Researcher: The surface in question is a patch of strands and loops on PhiA, a cell wall protein from Hypocreales fungi.

The target sequence, possibly a single domain, is: MKFSAAVSSIFLAGSAIAVPTTVQTDKPQTFDVVAVKPSSPIQDFAVGAASRGLLLDLANQNATCEGENDQATFFIEGSKLFLYSDDKPQQIFVDRSGMGQGITGYVDEGSGFPRNSELEGWAINASGDLTFAGNDFLACPGSIEGAWRIWADAGVLQPGGSQGCVSFVAHTLPNDEPVSCHYS

The starting 89-residue minibinder is: NRASPEANREARALLRRIVAALEQGDIPRAVALMDQFTREYGGASRKLERMARHFREFIKRGQNDEPLRRWLIRKAQKLIRQLEAEAAQ

Modelled complex:
């Protein structure tokens, strides 16, 4: 008896396809971010948001939140990056022009963006790291309350006339219970 | 809001044990202590509740995520300092 079961019919289902999922909300995958650069002063610093900028080791975000929150939580929609809010998420922009040098900030929903803003190109790679246009980031010291300002890579080693900038990997930490905030 | 003085003292002691286990790489012990923290103190204040959420995320993902482990140590140590400041008034 040489019998291969005719299993060709078994492939019909192929469908890890979620049936129309009205029972599941379109909740984004939310995450926090920490800096990875071994042996640097910024190793393991968390990303926070204040004064329309993104910073490492920020003491106070001055955010209005529905709960305790001392760092920023994000989500990606398409290739665009947002600060988590359950109502009006604030969107991250980058300016890699010669004048912007990689400056990274955010605006309120419905606001315009600064000149030369790039909005798309955000991704989490296979290692779980956040990138913009496939690149890692720079952190420059001496910002608000001694925090480090975050810049996208625009080919400028010391953006904004800074000194002591350090490249880093933005490692993502999933956050399934994000706190809704409006950042300052 | 703040935890009671008793909950503050007990939460700090447990957080120190969690940090020690994480620093030693004793993940099973750290997870057991995190579960205890969440059960006993996770509702005692907003700060303790948020720390409990961080512990739940670690339990889900933390096996071989060394950046998450180090970040969690720093968060726990920061909370210990905040609780110490509250206790001192």

Modeller: Every structure and binding effect here is computed, not measured. Each variant mutates the reference, meaning the best binder so far, and is compared with it.

Researcher: Assume Trp71 to Ile in helix 4, where contacts are unknown because the starting binder has no reliable placement. Is binding predicted to drop?

Modeller: Yes, it is predicted to drop. The variant cannot be placed reliably either, so no contact explains why.

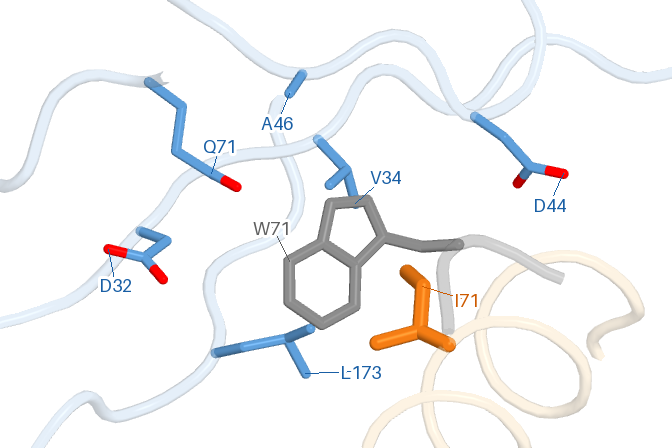
Trp71 to Ile, with the old side chain gray, the new one orange, and target Val34, Gln71 and Leu173 among the blue residues. In every panel, a dashed line is a polar contact in that particular model; only those that persist from model to model count as bonds in the text.

Researcher: Rate Trp71 to Phe as positive, negative or null for affinity.

Modeller: Null, most likely, so Trp stays. The predicted placement remains uncertain, though the two variants suggest a preference for an aromatic ring.

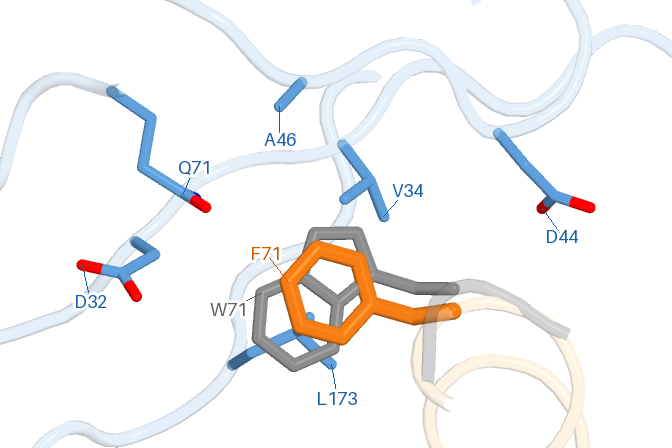
Trp71 to Phe, with target Val34, Gln71 and Leu173.

Researcher: Does Lys75 to His, also in helix 4 with unknown contacts, weaken or strengthen the association?

Modeller: Weakens it, in the prediction. There is still no dependable pose to interpret, and the start remains the reference.

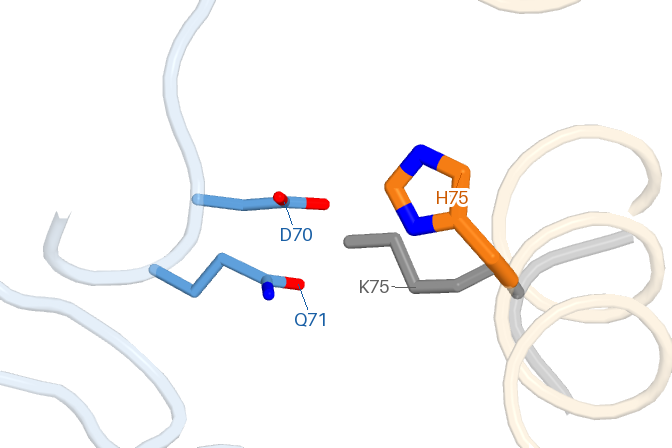
Lys75 to His, with target Asp70 and Gln71.

Researcher: Assume Arg61 to His in helix 3, again without known contacts. Is binding predicted to drop?

Modeller: No, it's predicted to rise, and this becomes the reference. The binder now has a defined pose, with His61 resting against target Pro174 and hydrogen bonding to target Asp176. A compact ring may fit there better than a long, flexible chain.

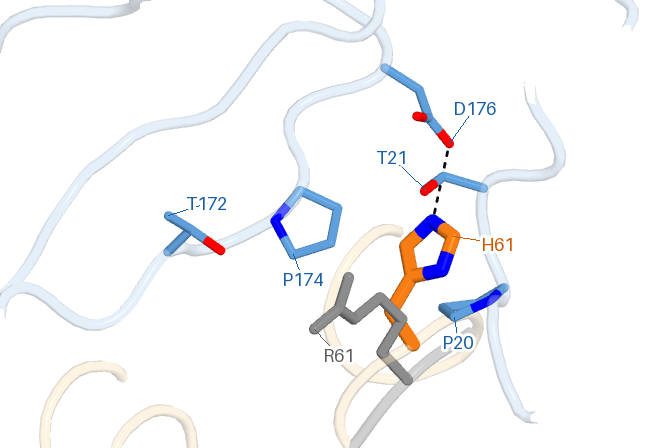
Arg61 to His, with target Pro174 and Asp176.

Researcher: Glu57 in helix 3 touches target Asn175 and Asp176 and hydrogen bonds to the latter's backbone, near the charges of target Asp176 and Glu177. How does Glu57 to Asn rate?

Modeller: Strongly positive, by prediction, and it is carried forward. Asn57 hydrogen bonds to the target backbone at Pro174 and Asp176, while binder His61 gains packing against Asp176. The neutral amide probably relieves repulsion between acids while still bonding.

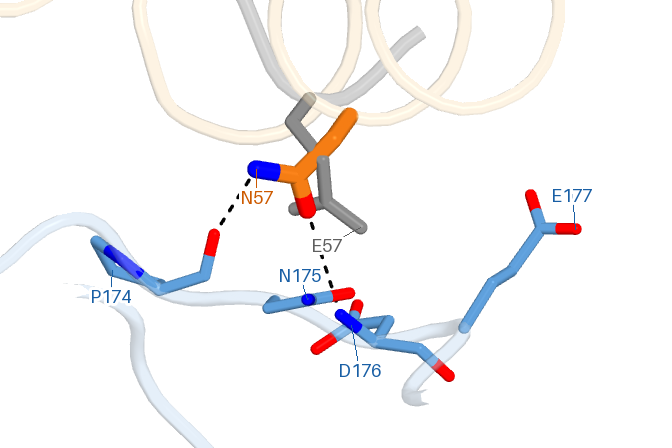
Glu57 to Asn, with target Pro174, Asn175, Asp176 and Glu177.

Researcher: In helix 3, Arg50 forms salt bridges with target Glu68 and Asp70, while Arg53 bonds to the target's Glu68 backbone and lies against its Glu177. Do Arg50 to Thr and Arg53 to Tyr together weaken or strengthen binding?

Modeller: They weaken predicted binding greatly. Thr50 and Tyr53 merely touch target Glu68 and Glu177, respectively. Losing the salt bridges and backbone bond is a plausible cause, but the mutations' effects cannot be separated.

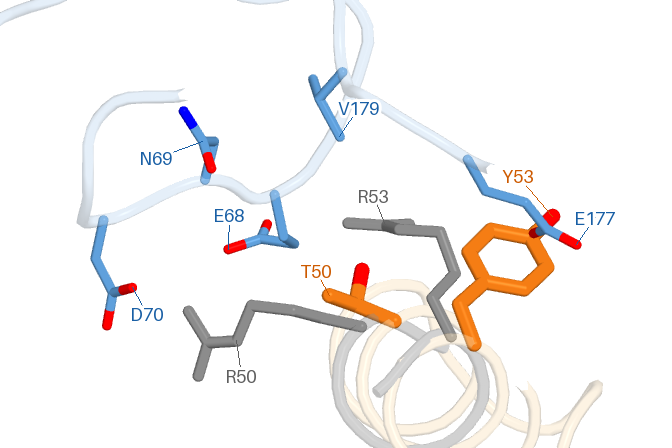
Arg50 to Thr and Arg53 to Tyr, with target Glu68, Asp70 and Glu177.

Researcher: Assume only Arg50 to His, replacing that same salt-bridging residue. Is binding predicted to drop?

Modeller: No, it's predicted to stay level, and the reference stands. His50 loses the bridges but touches target Glu68 and bonds to its backbone, as binder Arg53 no longer does. A full positive charge seems dispensable at 50.

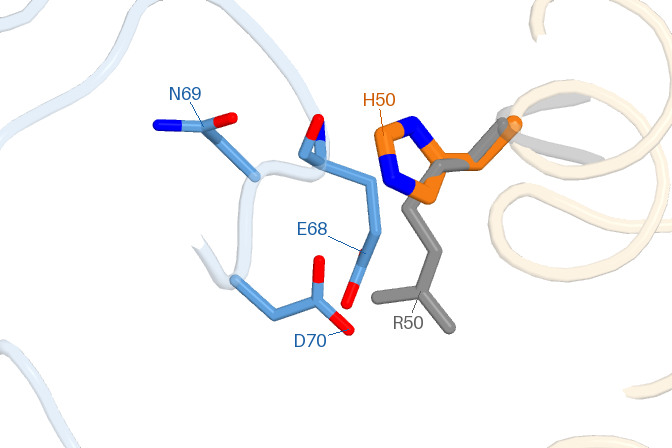
Arg50 to His, with target Glu68, Asn69 and Asp70.

Researcher: Asp65, in a binder loop, touches and hydrogen bonds to target His171. Rate Asp65 to Leu.

Modeller: Negative for predicted affinity. Leu65 finds no lasting contact, probably because a hydrocarbon side chain cannot replace the hydrogen bond.

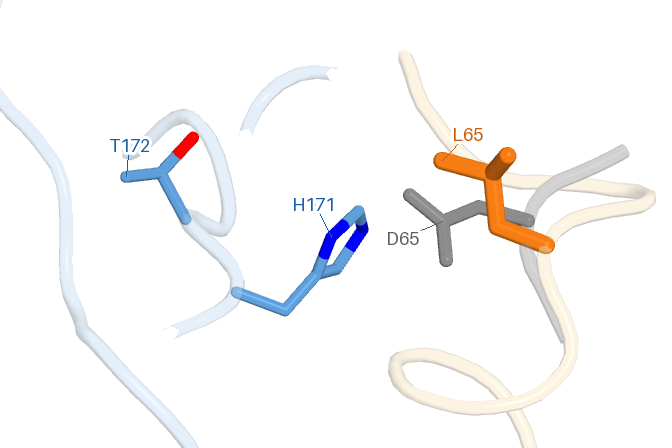
Asp65 to Leu, with target His171 and Thr172.

Researcher: Arg56 in helix 3 forms a salt bridge with target Glu177. Does Arg56 to Asn weaken or strengthen the association?

Modeller: Weakens it sharply, as modelled. Asn56 only grazes Glu177, and binder Asn57 loses its bond to the target's Asp176 backbone. The bridge may also steady its neighbour.

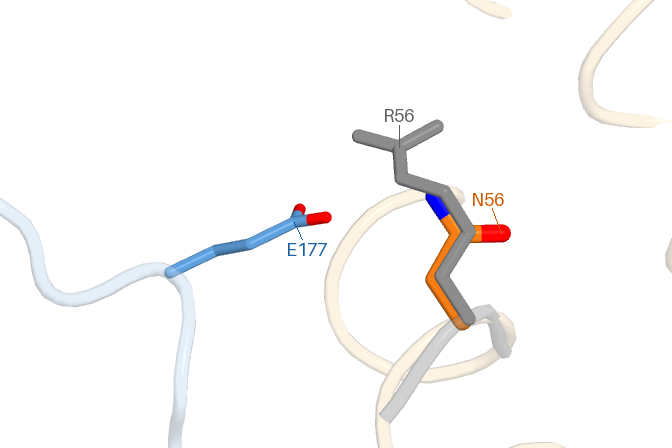
Arg56 to Asn, with target Glu177.

Researcher: In the reference, Lys75 makes a salt bridge with target Asp70 and a hydrogen bond to target Gln71. Assume Lys75 to Asn. Is binding predicted to drop?

Modeller: No, it's predicted to hold about level, so Lys stays. Asn75 hydrogen bonds to target Asp70, perhaps compensating, although binder Asn57 loses its bond to the target's Asp176 backbone. The earlier His result suggests that not every polar residue serves.

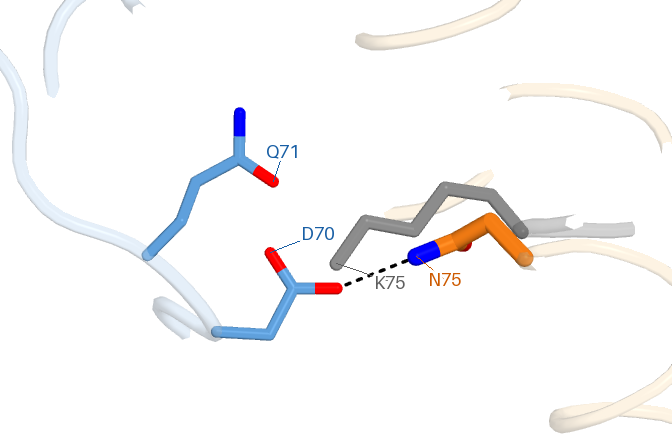
Lys75 to Asn, with target Asp70 and Gln71.

Researcher: Lys47 in helix 3 just brushes target Glu68. How does Lys47 to Thr rate?

Modeller: Negative, the prediction says. Thr47 brushes Glu68 too, so the contacts don't explain it. Longer-range charge attraction may be lost.

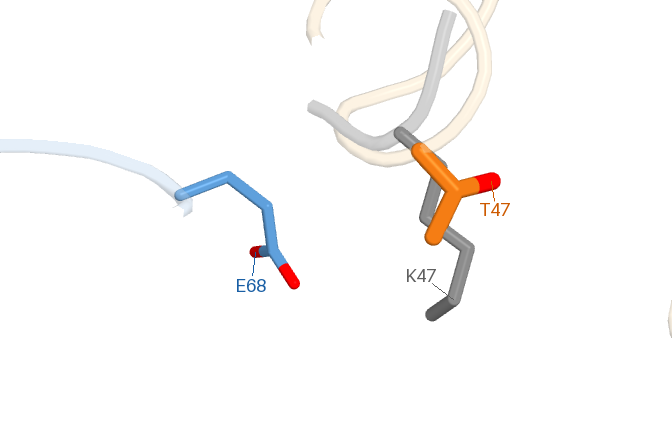
Lys47 to Thr, with target Glu68.

Researcher: Returning to the bridge with target Glu177, does Arg56 to Lys weaken or strengthen binding?

Modeller: Weakens it, by a large predicted margin. Lys56 hardly reaches Glu177, and binder Arg53 and Asn57 lose their bonds to the target backbone at Glu68 and Asp176. Charge alone seems insufficient without arginine's reach and forked tip.

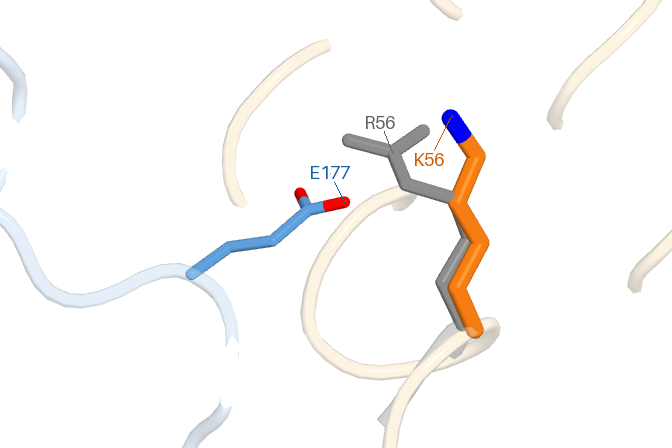
Arg56 to Lys, with target Glu177.

Researcher: Arg50 bridges target Glu68 and Asp70, and Asn57 bonds to the target backbone at Pro174 and Asp176. Assume Arg50 to Gln together with Asn57 to Gln. Is binding predicted to drop?

Modeller: No, it's predicted to rise, and both enter the reference. Gln50 lies against target Glu68 and hydrogen bonds to target Asp70. Gln57 touches target Asn175 and bonds to both backbone and side chain of target Asp176. Binder Lys47 gains a salt bridge with Glu68, while binder His61 stops packing against Asp176. These amides may suit the spacing of the acidic loops, but neither earns the credit alone.

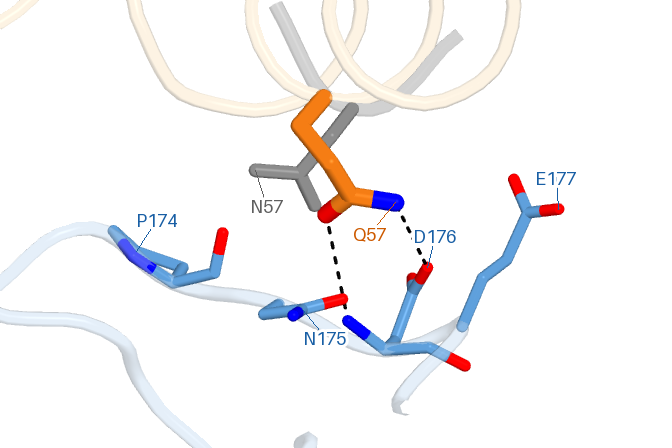
Asn57 to Gln, with target Pro174, Asn175, Asp176 and Glu177.

Researcher: With Gln50 now against target Glu68 and bonded to target Asp70, rate Gln50 to Lys.

Modeller: Negative for computed affinity. Lys50 still touches Glu68 and forms a salt bridge with Asp70, but binder Lys47 loses its packing and bridge with Glu68. The nearby lysines may compete for one acidic patch.

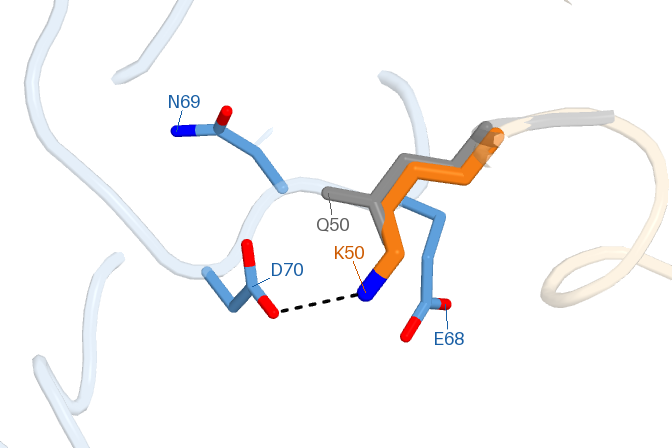
Gln50 to Lys, with target Glu68, Asn69 and Asp70.

Researcher: Lys60 in helix 3 pairs its charge with target Asp176. Does Lys60 to Pro weaken or strengthen the association?

Modeller: Weakens it severely, by prediction. Pro60 holds no stable contact, binder Gln57 loses its bonds to Asp176, and binder Lys47 no longer packs against target Glu68. Proline lacks a backbone NH, so it probably distorts the helix besides removing the salt bridge.

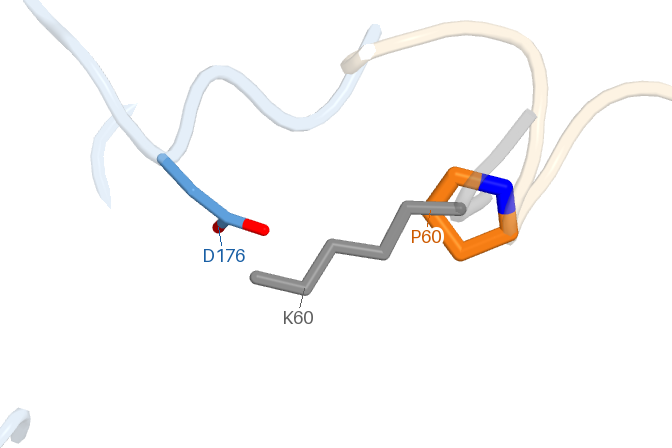
Lys60 to Pro, with target Asp176.

Researcher: Gln57 touches target Asn175 and bonds to target Asp176. Assume Gln57 to Leu. Is binding predicted to drop?

Modeller: Yes, predicted to drop. Leu57 keeps the Asn175 contact but loses the hydrogen bonds, suggesting that being neutral is not enough here.

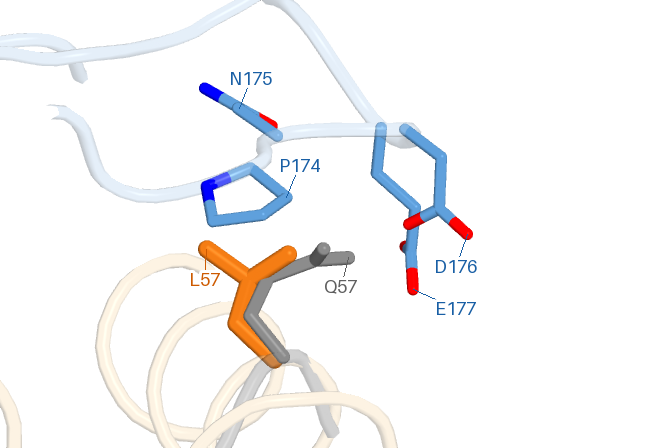
Gln57 to Leu, with target Asn175 and Asp176.

Researcher: Leu68 in helix 4 rests against target Leu173. Rate Leu68 to His.

Modeller: Positive in the prediction, so it joins the reference. His68 keeps that contact, and binder His61 gains one with target Pro28. A subtle shift in seating is possible, but the local contacts give no clear reason.

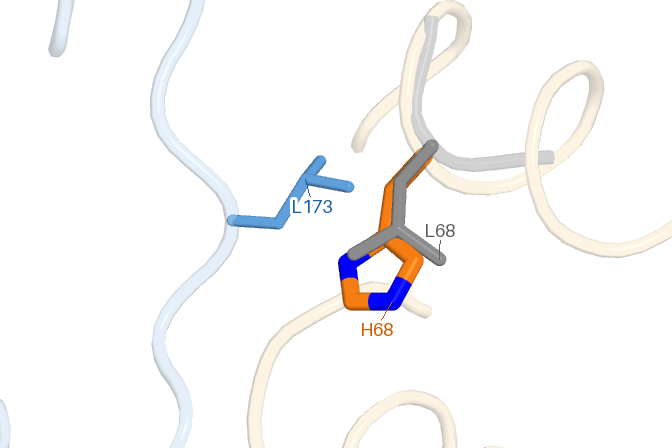
Leu68 to His, with target Leu173.

Researcher: Which design ranks best overall?

Modeller: That variant, combining Arg50 to Gln, Glu57 to Gln, Arg61 to His and Leu68 to His. Its modelled interface is confident, and its predicted binding is far better than the start's.

Its sequence is: NRASPEANREARALLRRIVAALEQGDIPRAVALMDQFTREYGGASRKLEQMARHFRQFIKHGQNDEPHRRWLIRKAQKLIRQLEAEAAQ

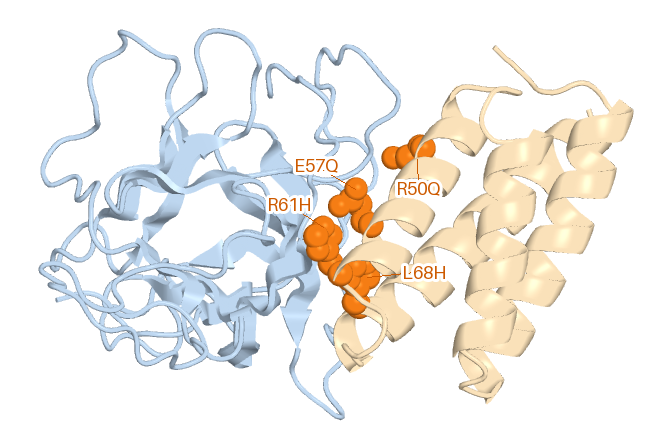
The final complex, with the target pale blue, the binder pale orange, and side chains that differ from the start as orange spheres.

Researcher: What does this target want from a binder?

Modeller: The predictions favor a helix 3 that meets the target's acidic loops with well-placed positive charges and neutral hydrogen bonding groups. Binder Arg56, Lys60 and Lys47 pair with target Glu177, Asp176 and Glu68, respectively, and Arg53 bonds to the target backbone. An amide suits position 57, with Gln at both 50 and 57 the best combination tried. The binder also does best with His at 61 and 68, and with Asp65 facing target His171.

In helix 4, an aromatic residue is favored at 71, where Trp lies against target Val34, Gln71 and Leu173, and either Lys or Asn serves at 75. Binder Arg46, Pro67, Arg70, Arg74 and Lys78 also make contacts, but no variant tests them.

The predictions disfavor an acid or Leu at 57, Leu at 65, a shorter replacement for Arg56, and proline at 60 within the helix. Even on this acidic surface, as Lys50 suggests, a positive charge is favored only where it fits with its neighbours.